Researcher: The target is a CHY-type domain-containing protein from Lactobacillales: MPNDEKINGLLVDDESRCQHYHTELDIVALKCFQCQKYYACYQCHDSLEDHKFRAYPCQLKEDKVLICGVCRHEMTIEEYQEAVACPNCHSSFNPACSKHYDIYFAK

The starting antibody Fv, numbered sequentially along each chain (H: heavy, L: light, target residues unprefixed), is: VH: QVQLQESGPGLVKPSQTLSLTCSFSGFDSDISKYLLGWIRQPSGKGLEWLAHIYFRGQKIYNPSLKSRLTISKDTSKNQVSLKITSVTAADTAVYFCARSELGLLYLSSWGQGTLVTVSS VL: DIQMTQSTSSLSASVGDRVTITCRASQSIDNYLNWYQQKPGKAVKLLIYWASKLESGVPSRFSGSGSGTDYTLTISSLQQEDFATYFCQQTYDLIYTFGQGTKLEIK

Predicted starting complex, target first:
Amino acid sequence: MPNDEKINGLLVDDESRCQHYHTELDIVALKCFQCQKYYACYQCHDSLEDHKFRAYPCQLKEDKVLICGVCRHEMTIEEYQEAVACPNCHSSFNPACSKHYDIYFAK
Amino acid sequence: QVQLQESGPGLVKPSQTLSLTCSFSGFDSDISKYLLGWIRQPSGKGLEWLAHIYFRGQKIYNPSLKSRLTISKDTSKNQVSLKITSVTAADTAVYFCARSELGLLYLSSWGQGTLVTVSS
Amino acid sequence: DIQMTQSTSSLSASVGDRVTITCRASQSIDNYLNWYQQKPGKAVKLLIYWASKLESGVPSRFSGSGSGTDYTLTISSLQQEDFATYFCQQTYDLIYTFGQGTKLEIK
Repeated sequence: MPNDEKINGLLVDDESRCQHYHTELDIVALKCFQCQKYYACYQCHDSLEDHKFRAYPCQLKEDKVLICGVCRHEMTIEEYQEAVACPNCHSSFNPACSKHYDIYFAK
Repeated sequence: QVQLQESGPGLVKPSQTLSLTCSFSGFDSDISKYLLGWIRQPSGKGLEWLAHIYFRGQKIYNPSLKSRLTISKDTSKNQVSLKITSVTAADTAVYFCARSELGLLYLSSWGQGTLVTVSS
Repeated sequence: DIQMTQSTSSLSASVGDRVTITCRASQSIDNYLNWYQQKPGKAVKLLIYWASKLESGVPSRFSGSGSGTDYTLTISSLQQEDFATYFCQQTYDLIYTFGQGTKLEIK
């Protein structure tokens, strides 16, 4: 099923790479809890919006919070954290993104 | 226009289960982005949040009351319900339902409230 | 557990006065603070959300300010219809916590 969800940011391609993060593995966008929109990274969000990126509550286990920039497959926080690659298209995720979990997810 | 209407038993005896229903209307077609919550207010006292339910199904309860509370939804009837077990006089209050949406979680729409008295 | 304190339980003022109601959180809540008005026999009304944003239809004499732990609701020129109880409420987590309320009595 095609998914046409918009990814916001200072994008350099159509697979969620942005001016801040643009290695071949930087293909995941994340939802700001306040905006309820996907952004390529927290810095993209903070440059486009009037507030800081709001971490998404982990208690909302059924919510889609991440999107693969290659195929637009949406994931819950748990699905993303348990994966090394997109479960739909198998494109590899950047393993260094775990350094930013406290920015993106709230316990 | 959003409308919320609480209904409840009015009078409940101690040790019984209190059942409340919130009937809602005027939501837009995608209700999955909303939460409905229950808040109560004993006479002359402040507001105490009890529980809320996401229309996607996730339920969150006030931790101090969690063992006594059950929230549920029936979207075919446009209703959200709350049960409180083993009631005492401390559960006497006006009970409100209110709507929030994801993100800022402010309670933009409230019902008028329904009084429940727990008395022998 | 985040506690919300409104240290003033009741205050009296005259029509035309500038009124300030304060609310303190037990920890920083990043402006995730709302203000509500309650009149006897009426539904509770949202006035201010996200510390300073005015809800649609609320008179411009109402304003909110603050940051971190300390928040303020201001009524710039009190009107007869502003007799009510005012509650602050945090939404920093999924546990909605209200202040105790401040009853505003008009002389």

Modeller: All structures and binding changes here are computational predictions, not measurements.

Researcher: What happens with H:L104R and L:Y32F?

Modeller: Predicted binding is essentially unchanged, so the start remains the incumbent. H:L104 rests against Q34, whereas arginine only grazes R54. L:F32 keeps the tyrosine's packing against R54 but lacks the hydroxyl for its hydrogen bond to Q34. Those Q34 contacts appear dispensable.

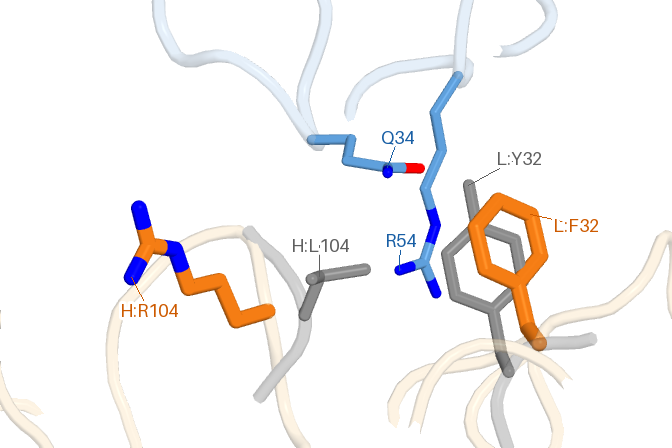
L:Y32F and H:L104R near Q34 and R54, with old side chains gray, new ones orange and target residues blue. Only one of the repeated predictions is pictured each time, with dashes for its possible hydrogen bonds; the text goes by what most predictions agree on, which may be fewer bonds.

Researcher: And L:Y32F with H:Y54Q?

Modeller: This candidate is predicted to bind more weakly. It has no reliable pose, so its contacts are unknown. Since L:Y32F is tolerated in the previous pairing, suspicion falls on replacing the H:Y54 ring, which lies against the target's L60, with a polar amide.

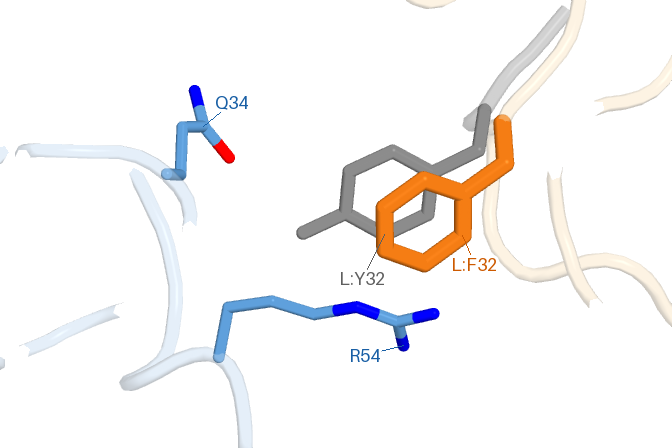
L:Y32F beside Q34 and R54, overlaid on the incumbent's pose.

Researcher: What about H:Y54F with H:L105I?

Modeller: That is a large predicted loss, with no dependable pose. In the incumbent, H:Y54 meets L60 and H:L105 meets F33. Phenylalanine keeps the ring, while isoleucine branches nearer the backbone and might fit F33 poorly, though neither edit is isolated.

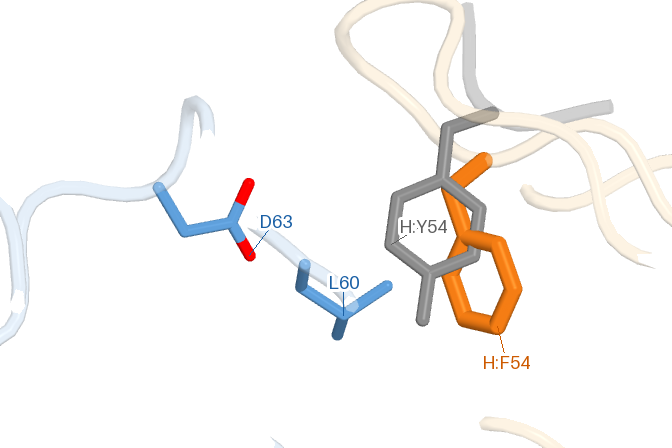
H:Y54F near L60 and D63, superimposed on the incumbent's pose.

Researcher: Suppose those positions take H:Y54K and H:L105W.

Modeller: Predicted binding is much weaker, and the binder cannot be placed with confidence. Lysine removes the ring beside L60, and tryptophan may be too bulky for the leucine's place against F33.

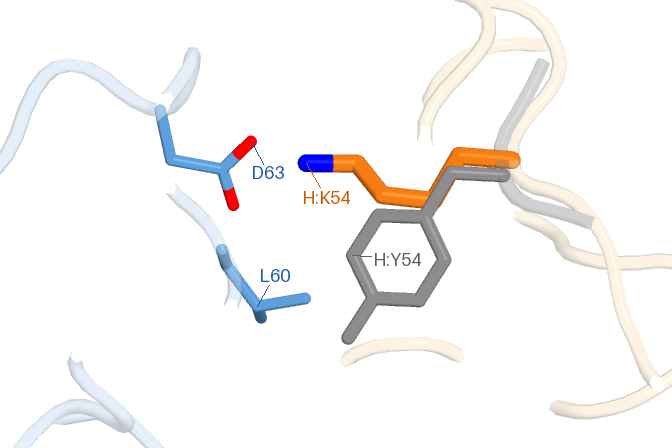
H:Y54K with L60 and D63, overlaid on the incumbent's pose.

Researcher: How does H:Y54K fare with L:W50Y?

Modeller: The predicted effect is about neutral, and the incumbent stays. H:K54 still contacts L60 and adds a salt bridge to D63, while L:Y50 keeps Q34 but loses H51. Elsewhere, H:Q58 gains contacts with E62 and D63, H:I60 meets L60, and L:Y92 loses its backbone hydrogen bond to R54. These changes may cancel. Tolerance of lysine here points toward H:L105W in the previous loss.

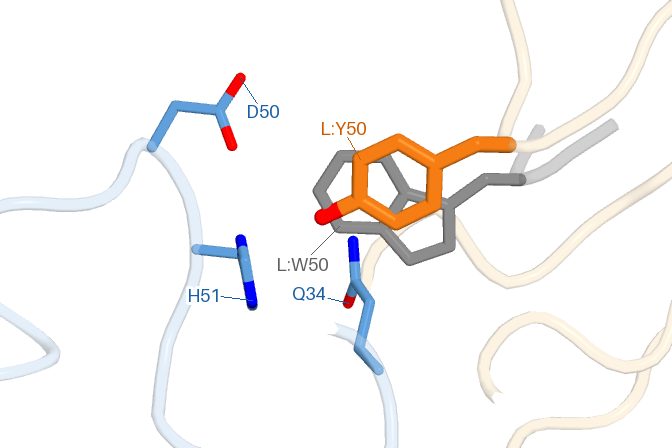
L:W50Y beside Q34, D50 and H51.

Researcher: What do H:Q58N and H:L102V do?

Modeller: They give a predicted gain, and this candidate becomes the incumbent. H:Q58 simply leans on L60. The shorter asparagine keeps that contact, touches E62, and hydrogen-bonds to D63 and the backbone of K61 and E62. H:V102 contacts Q36 as leucine does. The new bonds plausibly drive the gain, even though H:R56 now sits near the similarly charged K31, but the edits are not separated.

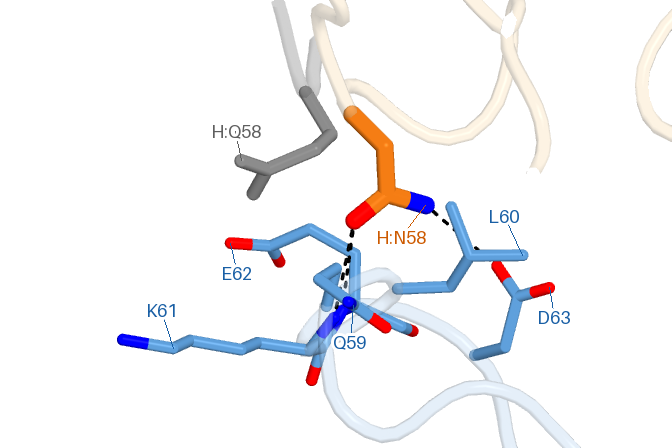
H:Q58N beside the target loop from Q59 to D63.

Researcher: What about H:G103I with L:Y32Q?

Modeller: The predicted effect is strongly negative, with no trustworthy pose. H:G103 skims F33, Q34 and Q36, so there may be little room for isoleucine. Glutamine also removes the L:Y32 ring that lies against R54. Either could be responsible.

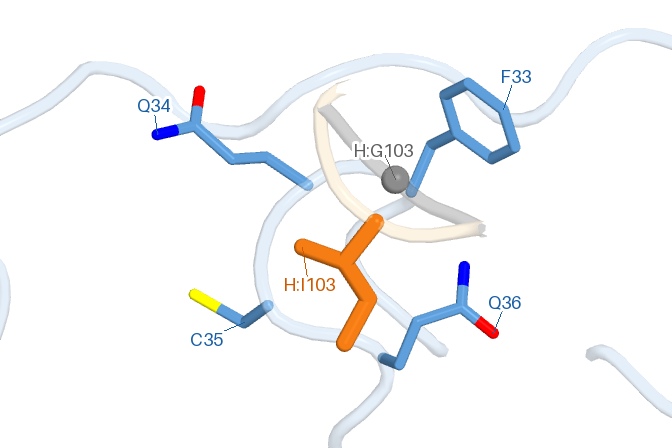
H:G103I near F33, Q34, C35 and Q36, placed on the incumbent's pose.

Researcher: And H:R56N with H:G57D?

Modeller: This candidate is predicted to bind far more weakly. Its pose is uncertain, but neutral asparagine cannot reproduce the H:R56 salt bridge to D63. Aspartate replaces a glycine that brushes E62, so repulsion from this acidic loop may contribute.

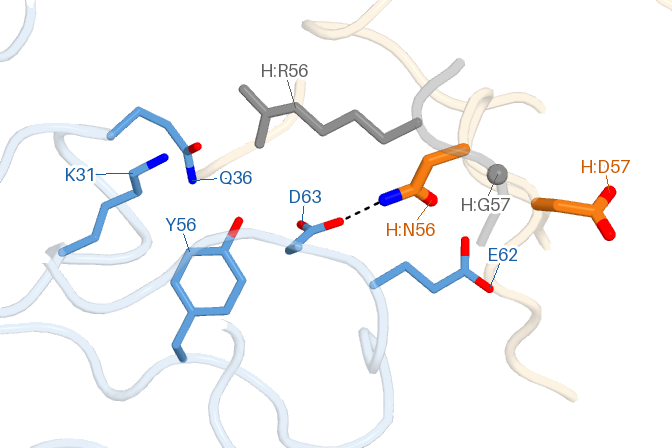
H:R56N and H:G57D with K31, Q36, Y56, E62 and D63.

Researcher: How about H:G103E and L:L94Y?

Modeller: Predicted binding is weaker. H:E103 only brushes F33 and Q34. L:L94 lies against F33, P57 and L60; tyrosine gives up L60 but reaches R54 and A106 and hydrogen-bonds to the A55 backbone. The contacts do not clearly explain the loss, though an unpaired charge at H:103 could be costly.

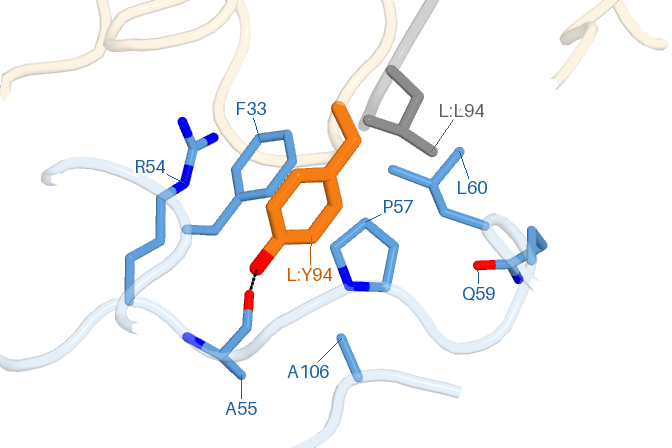
L:L94Y among F33, R54, A55, P57, L60 and A106.

Researcher: What if H:G103I comes with L:L94V?

Modeller: There is a large predicted loss, and no reliable pose. Valine may fall short of the hydrophobic patch that L:L94 covers. Still, both candidates containing H:G103I fare badly, consistent with crowding near F33.

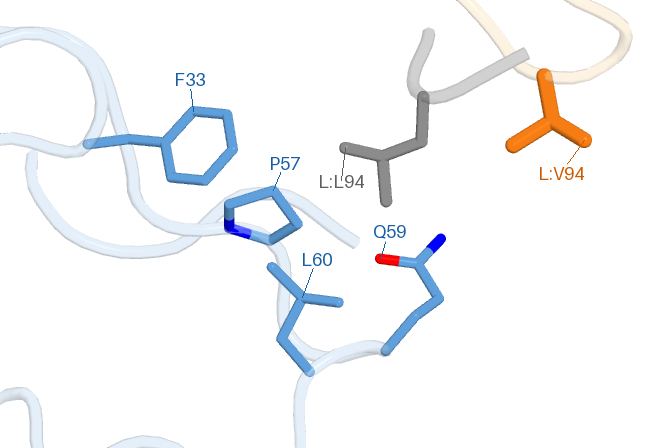
L:L94V near F33, P57, Q59 and L60, overlaid on the incumbent's pose.

Researcher: What does H:R56N do alongside L:Y32D?

Modeller: Predicted binding is much weaker, leaving the geometry unresolved. The edits remove both the positive partner of D63 and the ring against R54. Aspartate could in principle pair with R54, but nothing suggests that it compensates.

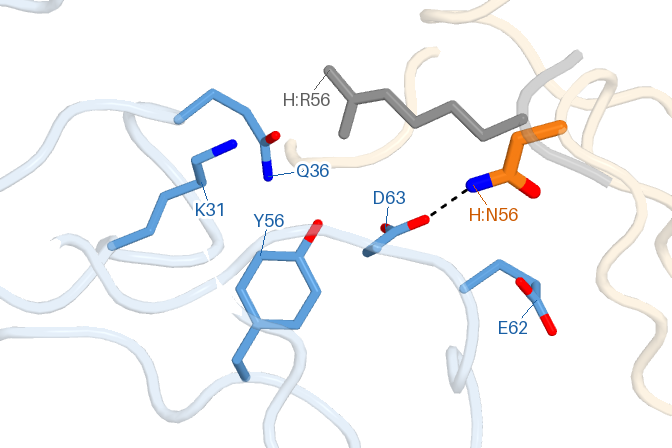
H:R56N near K31, Q36, Y56, E62 and D63.

Researcher: And H:R56Q with H:N58I?

Modeller: The predicted effect is strongly negative. Without a credible pose, the reason is inferred from chemistry: glutamine lacks the charge for D63, and isoleucine's side chain cannot make asparagine's hydrogen bonds to K61, E62 and D63.

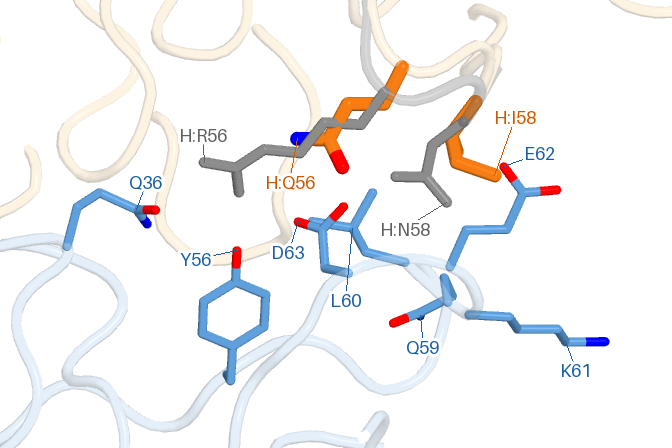
H:N58I and H:R56Q beside Q36, Y56 and the loop from Q59 to D63.

Researcher: What about H:G103K with L:Y92S?

Modeller: This candidate is predicted to bind far more weakly, with no settled placement. L:Y92 bonds to R54 through backbone, which serine could in principle preserve. Lysine in the glycine's spot beside F33, Q34 and Q36 seems the likelier cause, as every replacement there accompanies a loss.

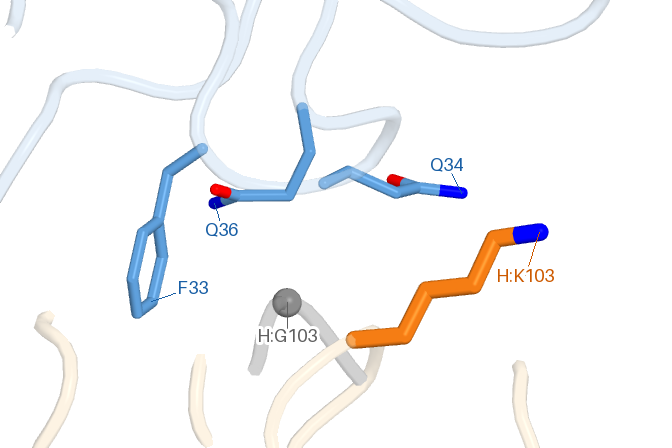
H:G103K beside F33, Q34 and Q36.

Researcher: How do H:I60L and H:V102Y fare?

Modeller: They bring a large predicted loss, and the new contacts cannot be assigned. H:I60 sits against the target's L60, and H:V102 against Q36. Leucine and valine both fit at H:102, so tyrosine may be too large, although altered branching at H:60 could also matter.

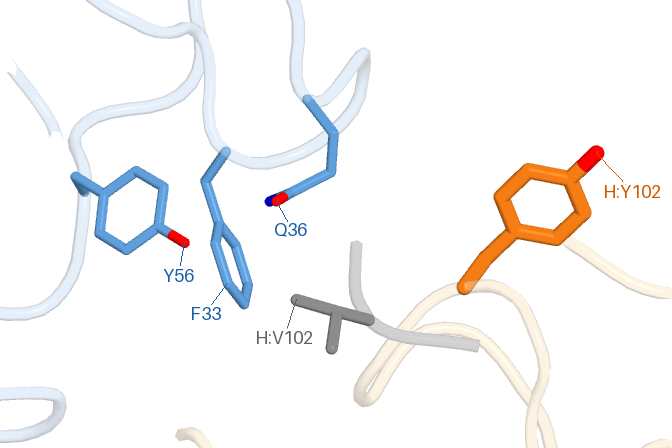
H:V102Y near F33, Q36 and Y56, superimposed on the incumbent's pose.

Researcher: And H:R56Y with L:Y32D?

Modeller: Predicted binding is far weaker, with no dependable pose. Tyrosine cannot form the D63 salt bridge, and the ring against R54 is again gone. Every neutral replacement of H:R56 accompanies a large loss, suggesting its charge matters, though each comes with another edit.

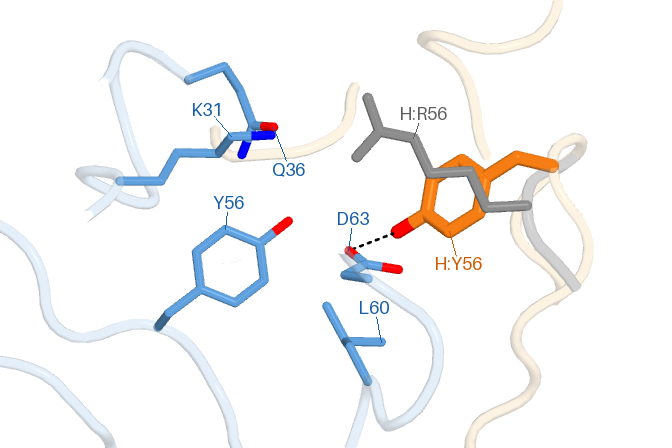
H:R56Y among K31, Q36, Y56, L60 and D63.

Researcher: What happens with H:S108D and L:T91D?

Modeller: This candidate is predicted to bind more tightly and becomes the incumbent. Neither original residue touches the target consistently, nor does H:D108. L:D91, however, makes a salt bridge and a backbone hydrogen bond with R54, the likeliest source of the gain, although an indirect role for H:D108 remains possible. Meanwhile H:I60 gains Q59, H:R56 is no longer close to K31, and packing lapses between H:N58 and E62 and between H:V102 and Q36.

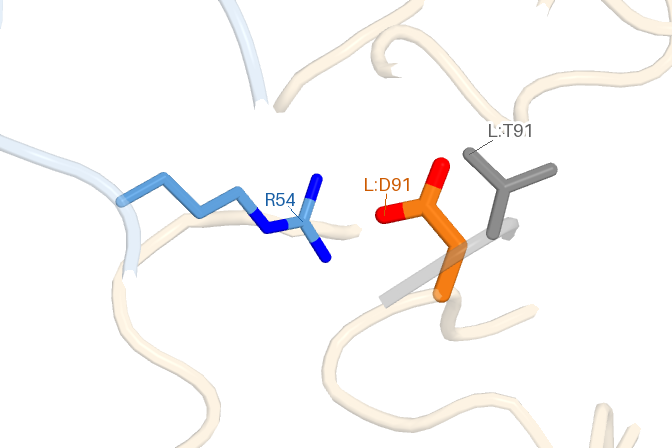
L:T91D beside R54.

Researcher: What about H:Y54F with L:Y92N?

Modeller: Predicted binding is stronger, and both edits are kept. H:F54 lies against L60 as tyrosine does, L:92 grazes R54 either way, and L:L94 loses its contact with Q59. These contacts do not explain the gain. Phenylalanine's acceptance here does suggest that H:L105I causes the loss in their earlier pairing.

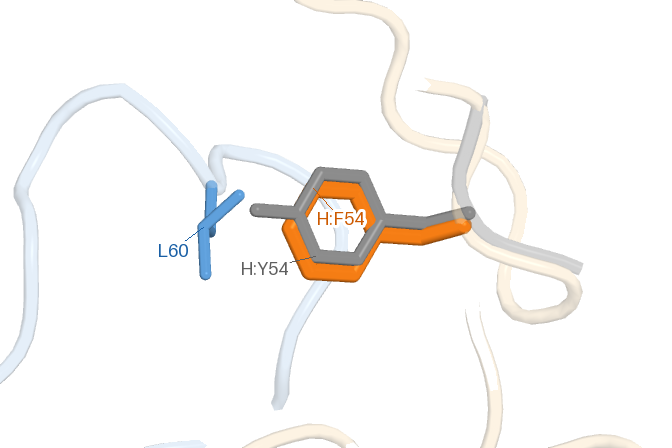
H:Y54F beside L60.

Researcher: Which candidate is best overall?

Modeller: The incumbent carrying H:Y54F, H:Q58N, H:L102V, H:S108D, L:T91D and L:Y92N. It has a confidently modelled interface and is predicted to bind far more tightly than the start: VH: QVQLQESGPGLVKPSQTLSLTCSFSGFDSDISKYLLGWIRQPSGKGLEWLAHIFFRGNKIYNPSLKSRLTISKDTSKNQVSLKITSVTAADTAVYFCARSEVGLLYLDSWGQGTLVTVSS VL: DIQMTQSTSSLSASVGDRVTITCRASQSIDNYLNWYQQKPGKAVKLLIYWASKLESGVPSRFSGSGSGTDYTLTISSLQQEDFATYFCQQDNDLIYTFGQGTKLEIK

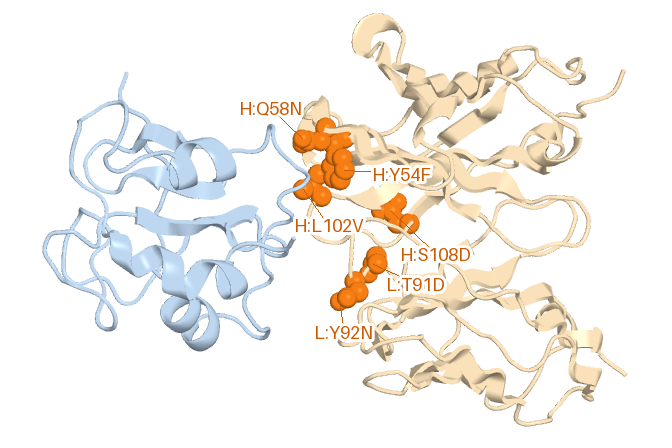
The whole final complex, with the target pale blue, the binder pale orange and side chains that differ from the start as orange spheres.

Researcher: What does this target want from a binder?

Modeller: Along the loop from K61 to D63, the predictions favor polar partners: a short amide at H:58 for hydrogen bonds, and arginine at H:56, which pairs with D63 and, in the final model, also bonds to Q36 and Y56. Around R54, they favor a ring at L:32 and aspartate at L:91, although the latter retains only its backbone hydrogen bond in the final model.

Elsewhere they favor closely fitting hydrophobic side chains: H:F54 against L60, L:L94 against P57 and L60, H:L105 against F33, H:V102 against F33 and Q36, and L:W50 against Q34. They argue against replacing H:G103, neutralizing H:R56, reshaping H:L105, putting a large ring at H:102, or exchanging the L:32 ring for an amide or acid. Because the edits come in pairs, each single-position preference remains an inference.